The target is a DUF1902 domain-containing protein from Actinophytocola sp.

Target sequence: MNVTVTRDDGLWVAVAEGLPEGVVGAMDYEHFSDLHAEFPDFLADLLDRDPGPIEWRYEIKSWRPSGNAIGRTP

Starting antibody Fv: VH: QVQLQQSGAELMKPGASVKISCKATGYTFTDHYIAWVKQRPGHGLEWIGEIDPEDGDTNYNEKFKGKATFTADTSSNTAYMQLSSLTSEDSAVYYCARGLGSTTRLAYWGQGTTLTVSS VL: DIQMTQTTSSLSASLGDRVTISCRASQDIRKNLNWYQQKPDGTVKLLIYYTSRLQSGVPSRFSGSGSGTDYSLTISNLEQEDIATYFCQQTYKYPFTFGGGTKLEIK

Structure prediction before any mutation:
Amino acid sequence: MNVTVTRDDGLWVAVAEGLPEGVVGAMDYEHFSDLHAEFPDFLADLLDRDPGPIEWRYEIKSWRPSGNAIGRTP
Amino acid sequence: QVQLQQSGAELMKPGASVKISCKATGYTFTDHYIAWVKQRPGHGLEWIGEIDPEDGDTNYNEKFKGKATFTADTSSNTAYMQLSSLTSEDSAVYYCARGLGSTTRLAYWGQGTTLTVSS
Amino acid sequence: DIQMTQTTSSLSASLGDRVTISCRASQDIRKNLNWYQQKPDGTVKLLIYYTSRLQSGVPSRFSGSGSGTDYSLTISNLEQEDIATYFCQQTYKYPFTFGGGTKLEIK
């Protein structure tokens, strides 16, 4: 499962892709360590199952073009 | 200091179109989604949809498809909502609000724009 | 669409009281629930997101709880400035629907 992490308004923001239609998986955290410790549990609760392996992507928030500008390997 | 400043009240006739503006200051306009919310007396709040100002991508509540059209002008840091084919049901206060990564957390709201549609 | 119900449309309380406002979803929203305050002048402010997370700058006398379909906002030590209408909103699935609101009055 792909998760994009950005720094925004003094918060760490995580946004998951590949969720069921209409389901939104976004959360923010004051500390980066909280994001990594808690976001997988948030996704598991959201999905009512193990989200499986997470592929973390990190963006510079002050440069937030459309998703294709992040540069991802397939 | 994040601020969303909306255009002033509108008085319109049925069948017309109107364009409500939402000017953003205090942050990088293209970094955050803008949501639009409708409030009629006695009907609470309704989420109309959202726009990503970076690429103009939109997501509309199905109830408002064909009624509302969102645009964003990055040269003026202004989001717009156009309402077409106005009826009395469109009389409401309309808010813009800023999301964070998405519109699941609307931390900043405009002051609201009152639209009155009457014969 | 997920329906959000606030069965209490109006609530009266005294200064210093502890009040609880309820919100029910038509299906499990996995704690994806926000609370907003709308003052009489129309000003809207986010109070709580993801059931219990306090928005920056919001007084700690506001708190949220719940799971599944049942959620609540609690205001302790009620103050005059808390006169407002309170709305819940689910953010689990599009469209992000709101409850009908609960108007809080000070007697």

Every structure here is computed, as is every verdict on whether a change helps or harms binding; nothing is measured.

Our first trial puts methionine in place of L:Arg30. (H: and L: mark the antibody's heavy and light chains, each numbered sequentially; residues without a prefix are the target's.) This CDR-L1 arginine lies against Asp45, Leu46 and Asp48 and forms a salt bridge with Asp48. From what the model says, methionine likely diminishes binding relative to the starting design, our reference. No reliable pose emerges, but a neutral side chain cannot make that bridge, which may be the cost.

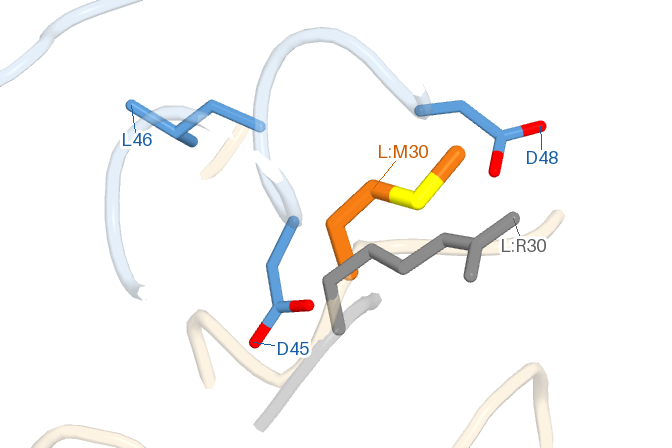
Methionine in place of L:Arg30 near Asp45, Leu46 and Asp48, with the old side chain gray, the new one orange and target residues blue. These views use one predicted model apiece and draw its polar contacts as dashes; the text follows the consensus of the predictions, so the two can differ.

Next come phenylalanine in place of L:Tyr49 and histidine in place of L:Tyr92. The first tyrosine, in the framework, hydrogen-bonds to Asp28. The second, in CDR-L3, rests on Val23 and Leu46 and makes a backbone hydrogen bond with Val24. The predicted effect on binding is detrimental. The pose is uncertain, and either the missing hydroxyl or the smaller, more polar ring could be responsible.

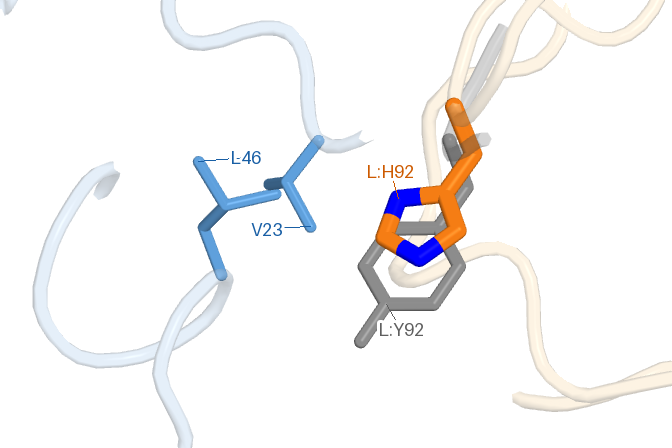
Histidine in place of L:Tyr92, with Val23 and Leu46.

Now take tryptophan in place of H:Asp31 and phenylalanine in place of L:Asn32. The CDR-H1 aspartate contacts Lys61 and makes a backbone hydrogen bond to Arg64, while the asparagine grazes Phe42 and Leu46. This variant is predicted to be a much weaker binder than the reference. The model cannot place it with confidence; perhaps there is too little room for one or both rings.

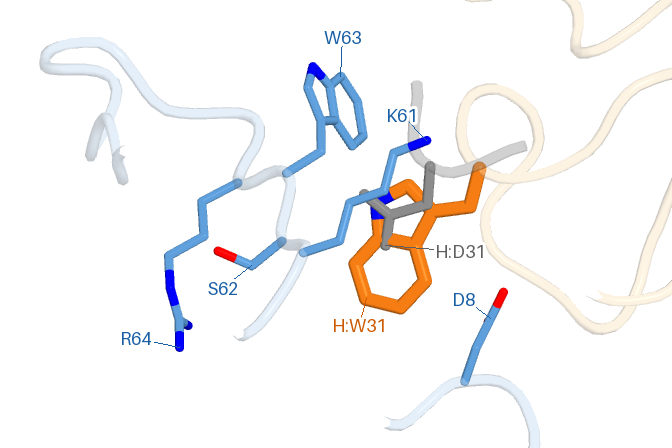
Tryptophan in place of H:Asp31, with Asp8, Lys61, Ser62, Trp63 and Arg64.

We turn to leucine in place of L:Tyr50 and alanine in place of L:Tyr94. L:Tyr50, in CDR-L2, sits against Met27 and Phe42. L:Tyr94 covers Gly22 and Val24 and bonds to Gly22 backbone to backbone. With both mutations present, predicted binding falls sharply, and no dependable pose remains. Removing two broad rings probably leaves these nonpolar surfaces poorly covered.

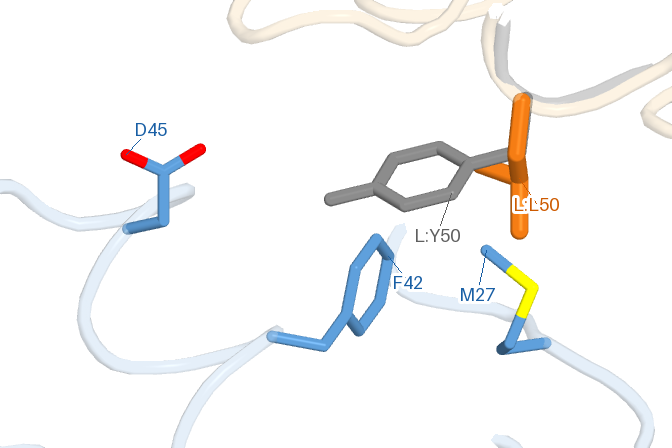
Leucine in place of L:Tyr50, laid onto the earlier design's pose, with Met27, Phe42 and Asp45.

The next trial has lysine in place of L:Arg30, the partner of Asp48. Here's what it does: it greatly raises predicted affinity, and this becomes the reference. Lysine keeps the salt bridge and still lies along Asp45 and Leu46. Alongside methionine, this suggests that positive charge matters here. The slimmer tip may fit better, though such similar contacts hardly explain so large a gain.

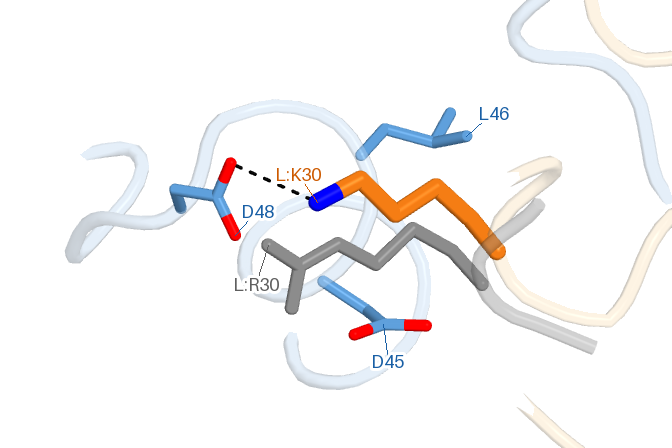
Lysine in place of L:Arg30, with Asp45, Leu46 and Asp48.

In CDR-H3, we try alanine in place of both H:Leu100, which touches Asp9 and Asp28, and H:Gly101, which brushes Asp8 and Arg64. The calculation places the pair below the reference. H:Ala100 has no lasting contact, while H:Ala101 meets Asp8, Leu11 and Asp28. H:Ser102 gains a hydrogen bond to Asp28, but H:Asp31 comes near the like-charged Asp8. The new contacts apparently fail to offset these costs.

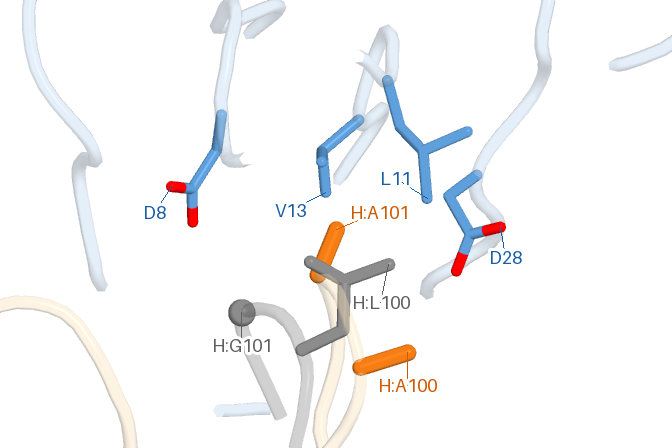
Alanine in place of H:Leu100 and H:Gly101, the old binder laid onto the new pose, with Asp8, Leu11, Val13 and Asp28.

Consider glutamine in place of L:Arg53. This CDR-L2 arginine lies on Met27 and Tyr29, hydrogen-bonds to the Asp28 backbone and pairs with Glu38. The model says binding likely weakens. Glutamine holds no steady contact, the pose shifts, and H:Leu100 leaves Asp28 as H:Ser102 bonds to it. Arginine's reach and charge seem to help anchor the loop.

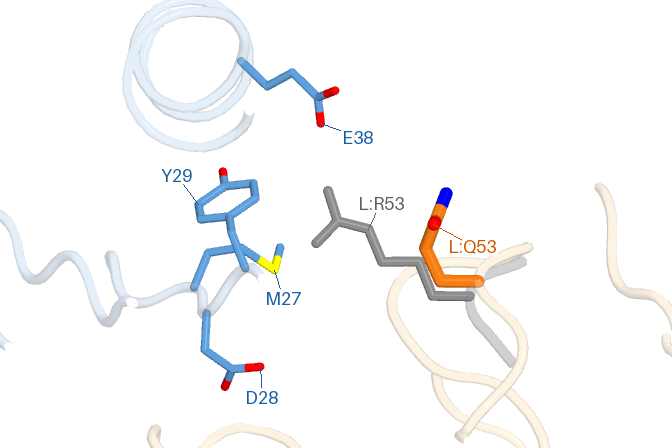
Glutamine in place of L:Arg53, with Met27, Asp28, Tyr29 and Glu38.

Next is glycine in place of L:Tyr50, the ring on Met27 and Phe42, with leucine in place of L:Lys93, which leans on Gly22 and Val23. The computed effect is strongly unfavorable, and the pose is unresolved. Stripping away the ring is a plausible cause, though we cannot separate it from the loss of lysine.

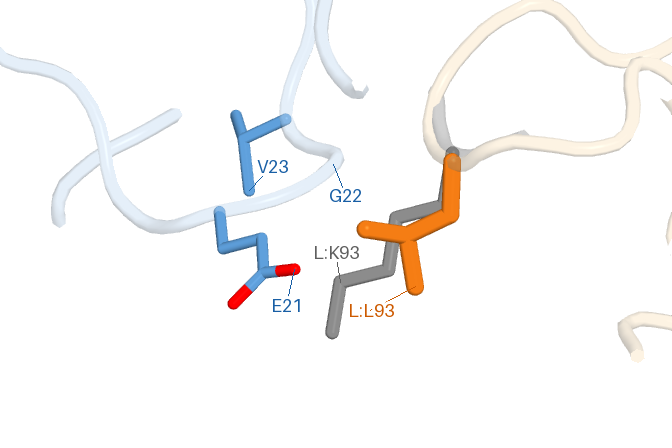
Leucine in place of L:Lys93, with Glu21, Gly22 and Val23.

Now we have tyrosine in place of H:His32, a hydrogen-bond partner of Asp8, and arginine in place of L:Lys30, beside Asp45, Leu46 and Asp48. The variant is expected to bind far more weakly than the reference. Tyrosine keeps the bond and adds packing on Asp8. Arginine bridges to Asp48 and bonds to the Asp45 backbone, while H:Leu100 loses Asp9. These contacts explain little, but the earlier single mutation at position 30 points to arginine as a likely cause.

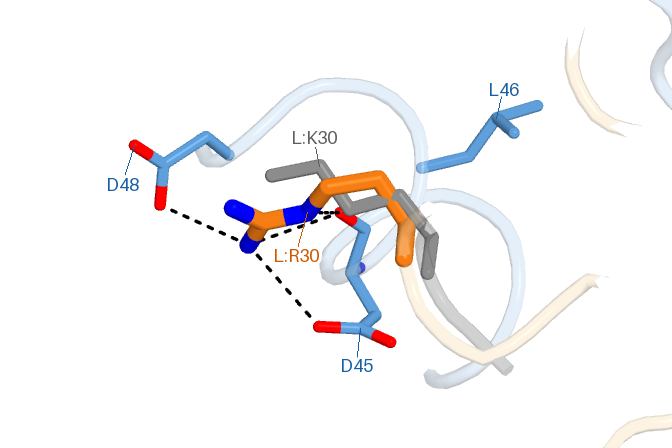
Arginine in place of L:Lys30, with Asp45, Leu46 and Asp48.

Then come glutamine in place of H:Leu100, next to Asp9 and Asp28, and phenylalanine in place of L:Arg53, which spans Met27, Asp28, Tyr29 and Glu38. With these in place, modelled binding falls. The pose moves, glutamine lies against Asp9 and Leu11, and phenylalanine retains only Met27. Losing arginine's polar contacts may again contribute.

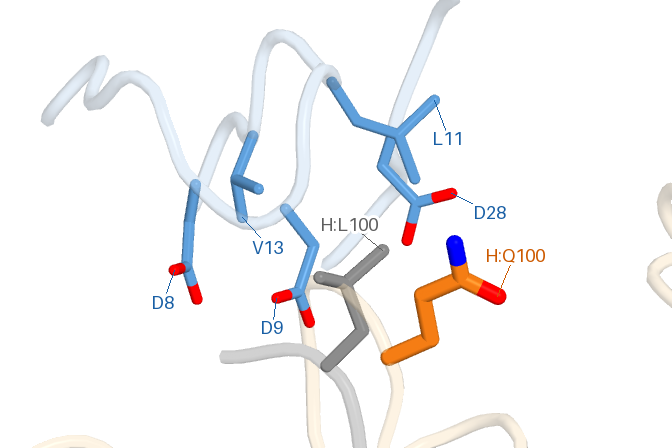
Glutamine in place of H:Leu100, with Asp8, Asp9, Leu11, Val13 and Asp28.

This trial puts lysine in place of both H:His32, bonded to Asp8, and H:Ser102, which just reaches Ala26. Together they raise predicted affinity, and both pass into the new reference. H:Lys32 forms salt bridges with Asp8 and Asp9, while H:Lys102 only skims Val15 and Val24. Elsewhere, H:Glu54 pairs with Lys61 and L:Tyr49 bonds to Asp28. Added positive charge plausibly suits this acidic target, but neither lysine can be credited alone.

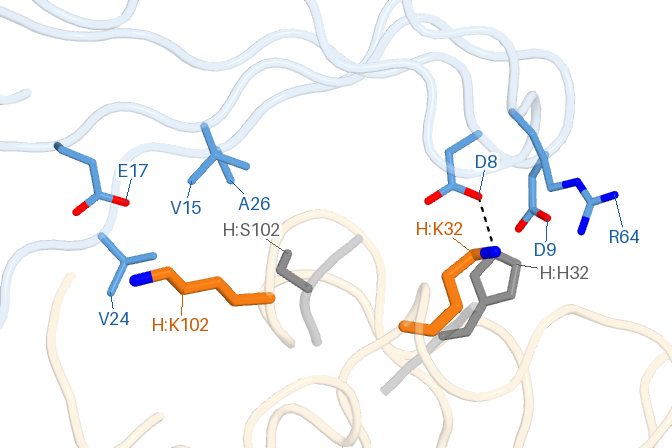
Lysine in place of H:His32 and H:Ser102, with Asp8, Asp9, Val15, Glu17, Val24, Ala26 and Arg64.

Next, alanine goes in place of L:Thr91, a CDR-L3 residue in faint contact with Val24. The prediction puts it below the reference. Alanine keeps that faint contact, and the bridge from H:Glu54 to Lys61 disappears. Nothing local explains the result; threonine may support the loop's shape.

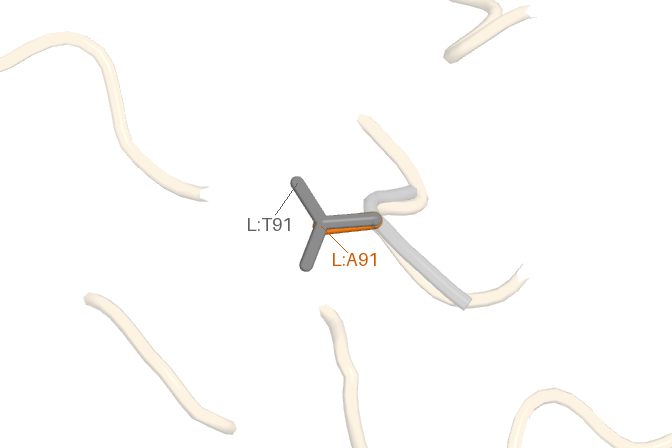
Alanine in place of L:Thr91, with no target residue near enough to draw.

We move to phenylalanine in place of H:Arg98, the CDR-H3 salt-bridge partner of Asp9, and glutamate in place of L:Tyr92, which covers Val23 and Leu46 and bonds to the backbones of Val24 and Leu46. According to the model, binding likely drops steeply. Phenylalanine finds no stable partner, glutamate merely grazes its surroundings, and L:Lys93 loses Val23. New CDR-H3 contacts with Asp8, Leu11 and Ala26 seem poor compensation for a lost bridge and a charge on a nonpolar patch.

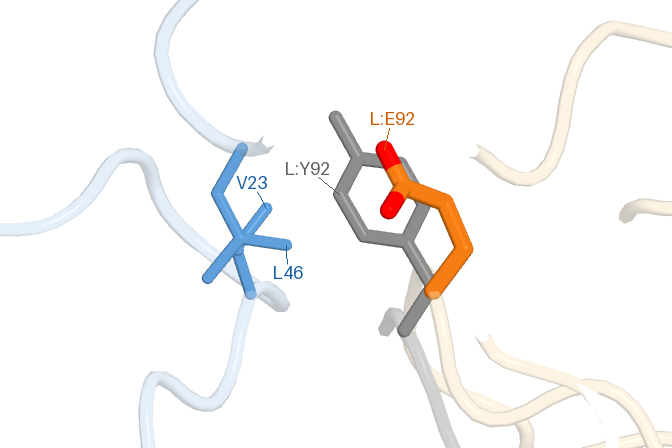
Glutamate in place of L:Tyr92, with Val23 and Leu46.

Now try lysine in place of L:Tyr49, which touches and bonds to Asp28, and arginine in place of L:Tyr50, over Met27 and Phe42. The predicted effect is severely detrimental. Yet lysine forms a salt bridge with Asp28, and arginine forms one with Asp45 while still touching Met27 and Phe42. H:Leu100 slips from Asp8 and Val13 to Leu11, and H:Glu54 loses Lys61. The rings' fit may be worth more than extra charge pairs, which carry a cost in displaced water.

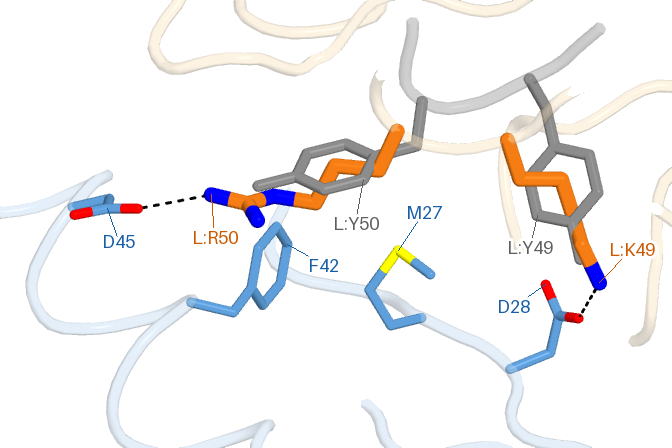
Lysine in place of L:Tyr49 and arginine in place of L:Tyr50, with Met27, Asp28, Phe42 and Asp45.

Here are isoleucine in place of L:Tyr50 and asparagine in place of L:Tyr92, the rings on Met27 and Phe42 and on Val23 and Leu46, respectively. This variant is computed to be a far weaker binder, with no trustworthy pose. Smaller side chains probably cannot cover the same hydrophobic surface.

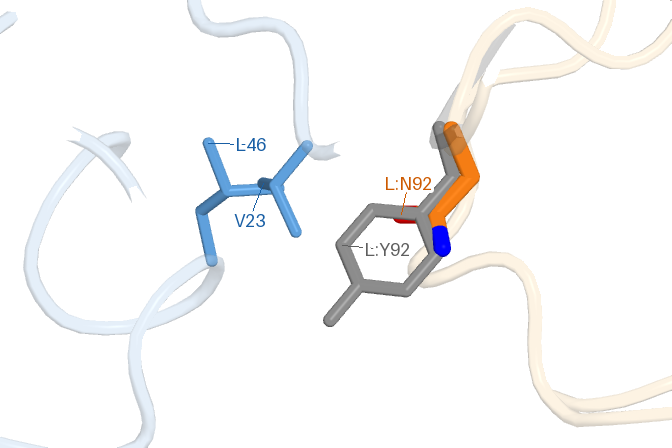
Asparagine in place of L:Tyr92, with Val23 and Leu46.

Back in CDR-H1, we put histidine in place of H:Lys32, which bridges to Asp8 and Asp9, and leucine in place of H:Ile34, which has no regular target contact. With this pair, predicted binding rises, giving a new reference. Histidine rests on Asp8 without the bridges, and leucine stays clear of the target. H:Glu54 loses Lys61, and H:Leu100 loses Asp8. The contacts do not explain the gain, though leucine might improve the antibody's internal packing.

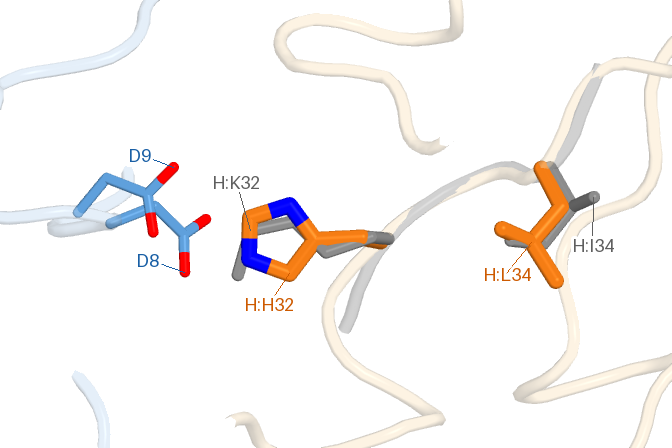
Histidine in place of H:Lys32 and leucine in place of H:Ile34, with Asp8 and Asp9.

Next are phenylalanine in place of H:Leu100, now on Val13 and Asp28, and leucine in place of H:Gly101, lightly touching Val13, Val15 and Ala26. They lower predicted affinity greatly. Phenylalanine additionally reaches Asp8 and Leu11, and leucine meets Ala26 and Met27. But the pose shifts, separating H:Asp31 from Lys61 and H:His32 from Asp8. The added bulk seems to lever CDR-H1 away.

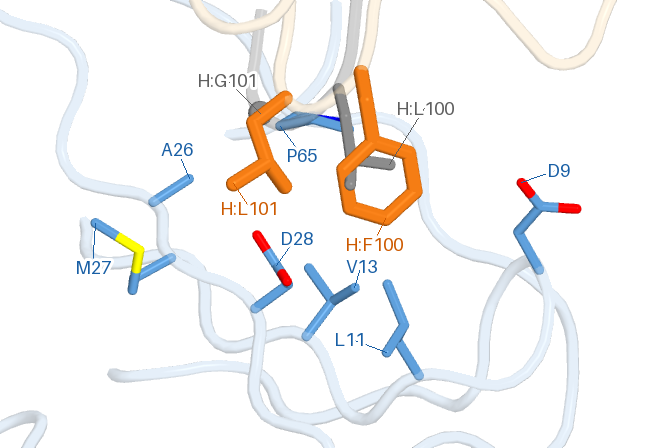
Phenylalanine in place of H:Leu100 and leucine in place of H:Gly101, with Asp9, Leu11, Val13, Ala26, Met27, Asp28 and Pro65.

Now take threonine in place of that same H:Gly101, with aspartate in place of L:Asn32, at the edge of Phe42 and Leu46. The model ranks this below the reference. Threonine settles against Val13 and Ala26, aspartate makes only glancing contacts, and H:Leu100 gains Asp8 and Asp9 while L:Tyr49 loses its packing on Asp28. Threonine may constrain the loop, or aspartate may be ill suited to its nonpolar neighbors.

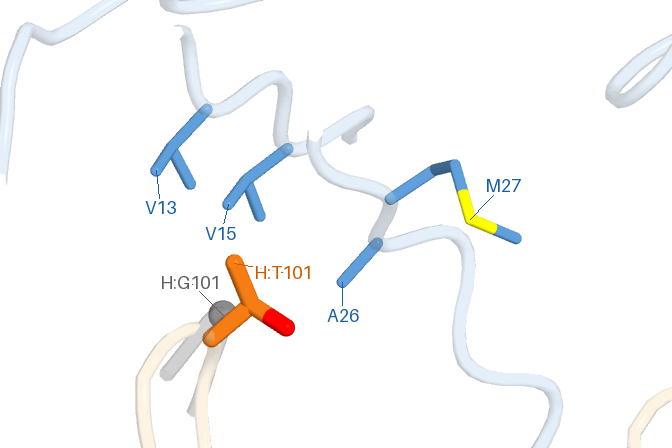
Threonine in place of H:Gly101, with Val13, Val15, Ala26 and Met27.

The best design overall therefore carries lysine in place of L:Arg30, lysine in place of H:Ser102 and leucine in place of H:Ile34, with the original H:His32 restored. It is predicted to bind far better than the start, and its interface is modelled with confidence.

Final antibody Fv: VH: QVQLQQSGAELMKPGASVKISCKATGYTFTDHYLAWVKQRPGHGLEWIGEIDPEDGDTNYNEKFKGKATFTADTSSNTAYMQLSSLTSEDSAVYYCARGLGKTTRLAYWGQGTTLTVSS VL: DIQMTQTTSSLSASLGDRVTISCRASQDIKKNLNWYQQKPDGTVKLLIYYTSRLQSGVPSRFSGSGSGTDYSLTISNLEQEDIATYFCQQTYKYPFTFGGGTKLEIK

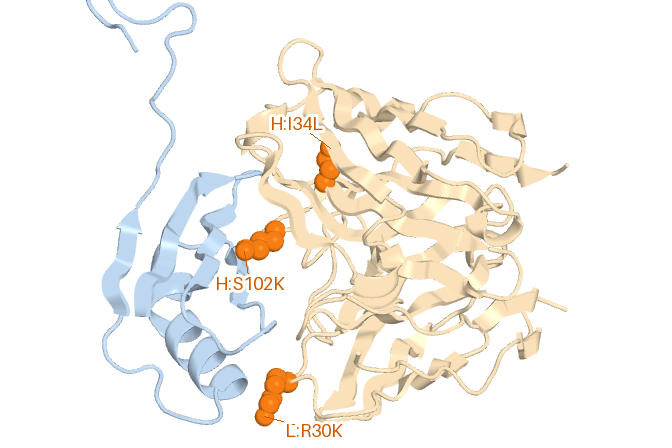
The final complex, with the target pale blue, the binder pale orange and side chains that differ from the start as orange spheres.

So what does this target want? The predictions favor tyrosines at L:50 and L:92, covering Met27, Phe42, Val23 and Leu46, with L:Tyr94 and L:Phe96 over Val24 and backbone hydrogen bonds from CDR-L3 to Gly22 and Val24. Every variant that replaces one of these tyrosines fares worse, though always with a second mutation.

They also favor well-placed partners for the acidic residues: lysine at L:30 for Asp48, H:Arg98 for Asp9, and H:Arg105 and L:Tyr49 for Asp28. L:Arg53 is worth keeping for Met27 and the Asp28 backbone, as is L:Thr91 despite its slight contact. H:Lys102 and H:Leu34 belong to the best design, but their individual contributions are unknown.

Finally, the predictions argue against added bulk at H:Leu100 and H:Gly101, against new acidic side chains beside the hydrophobic patch, and against trading a well-seated ring for an extra salt bridge.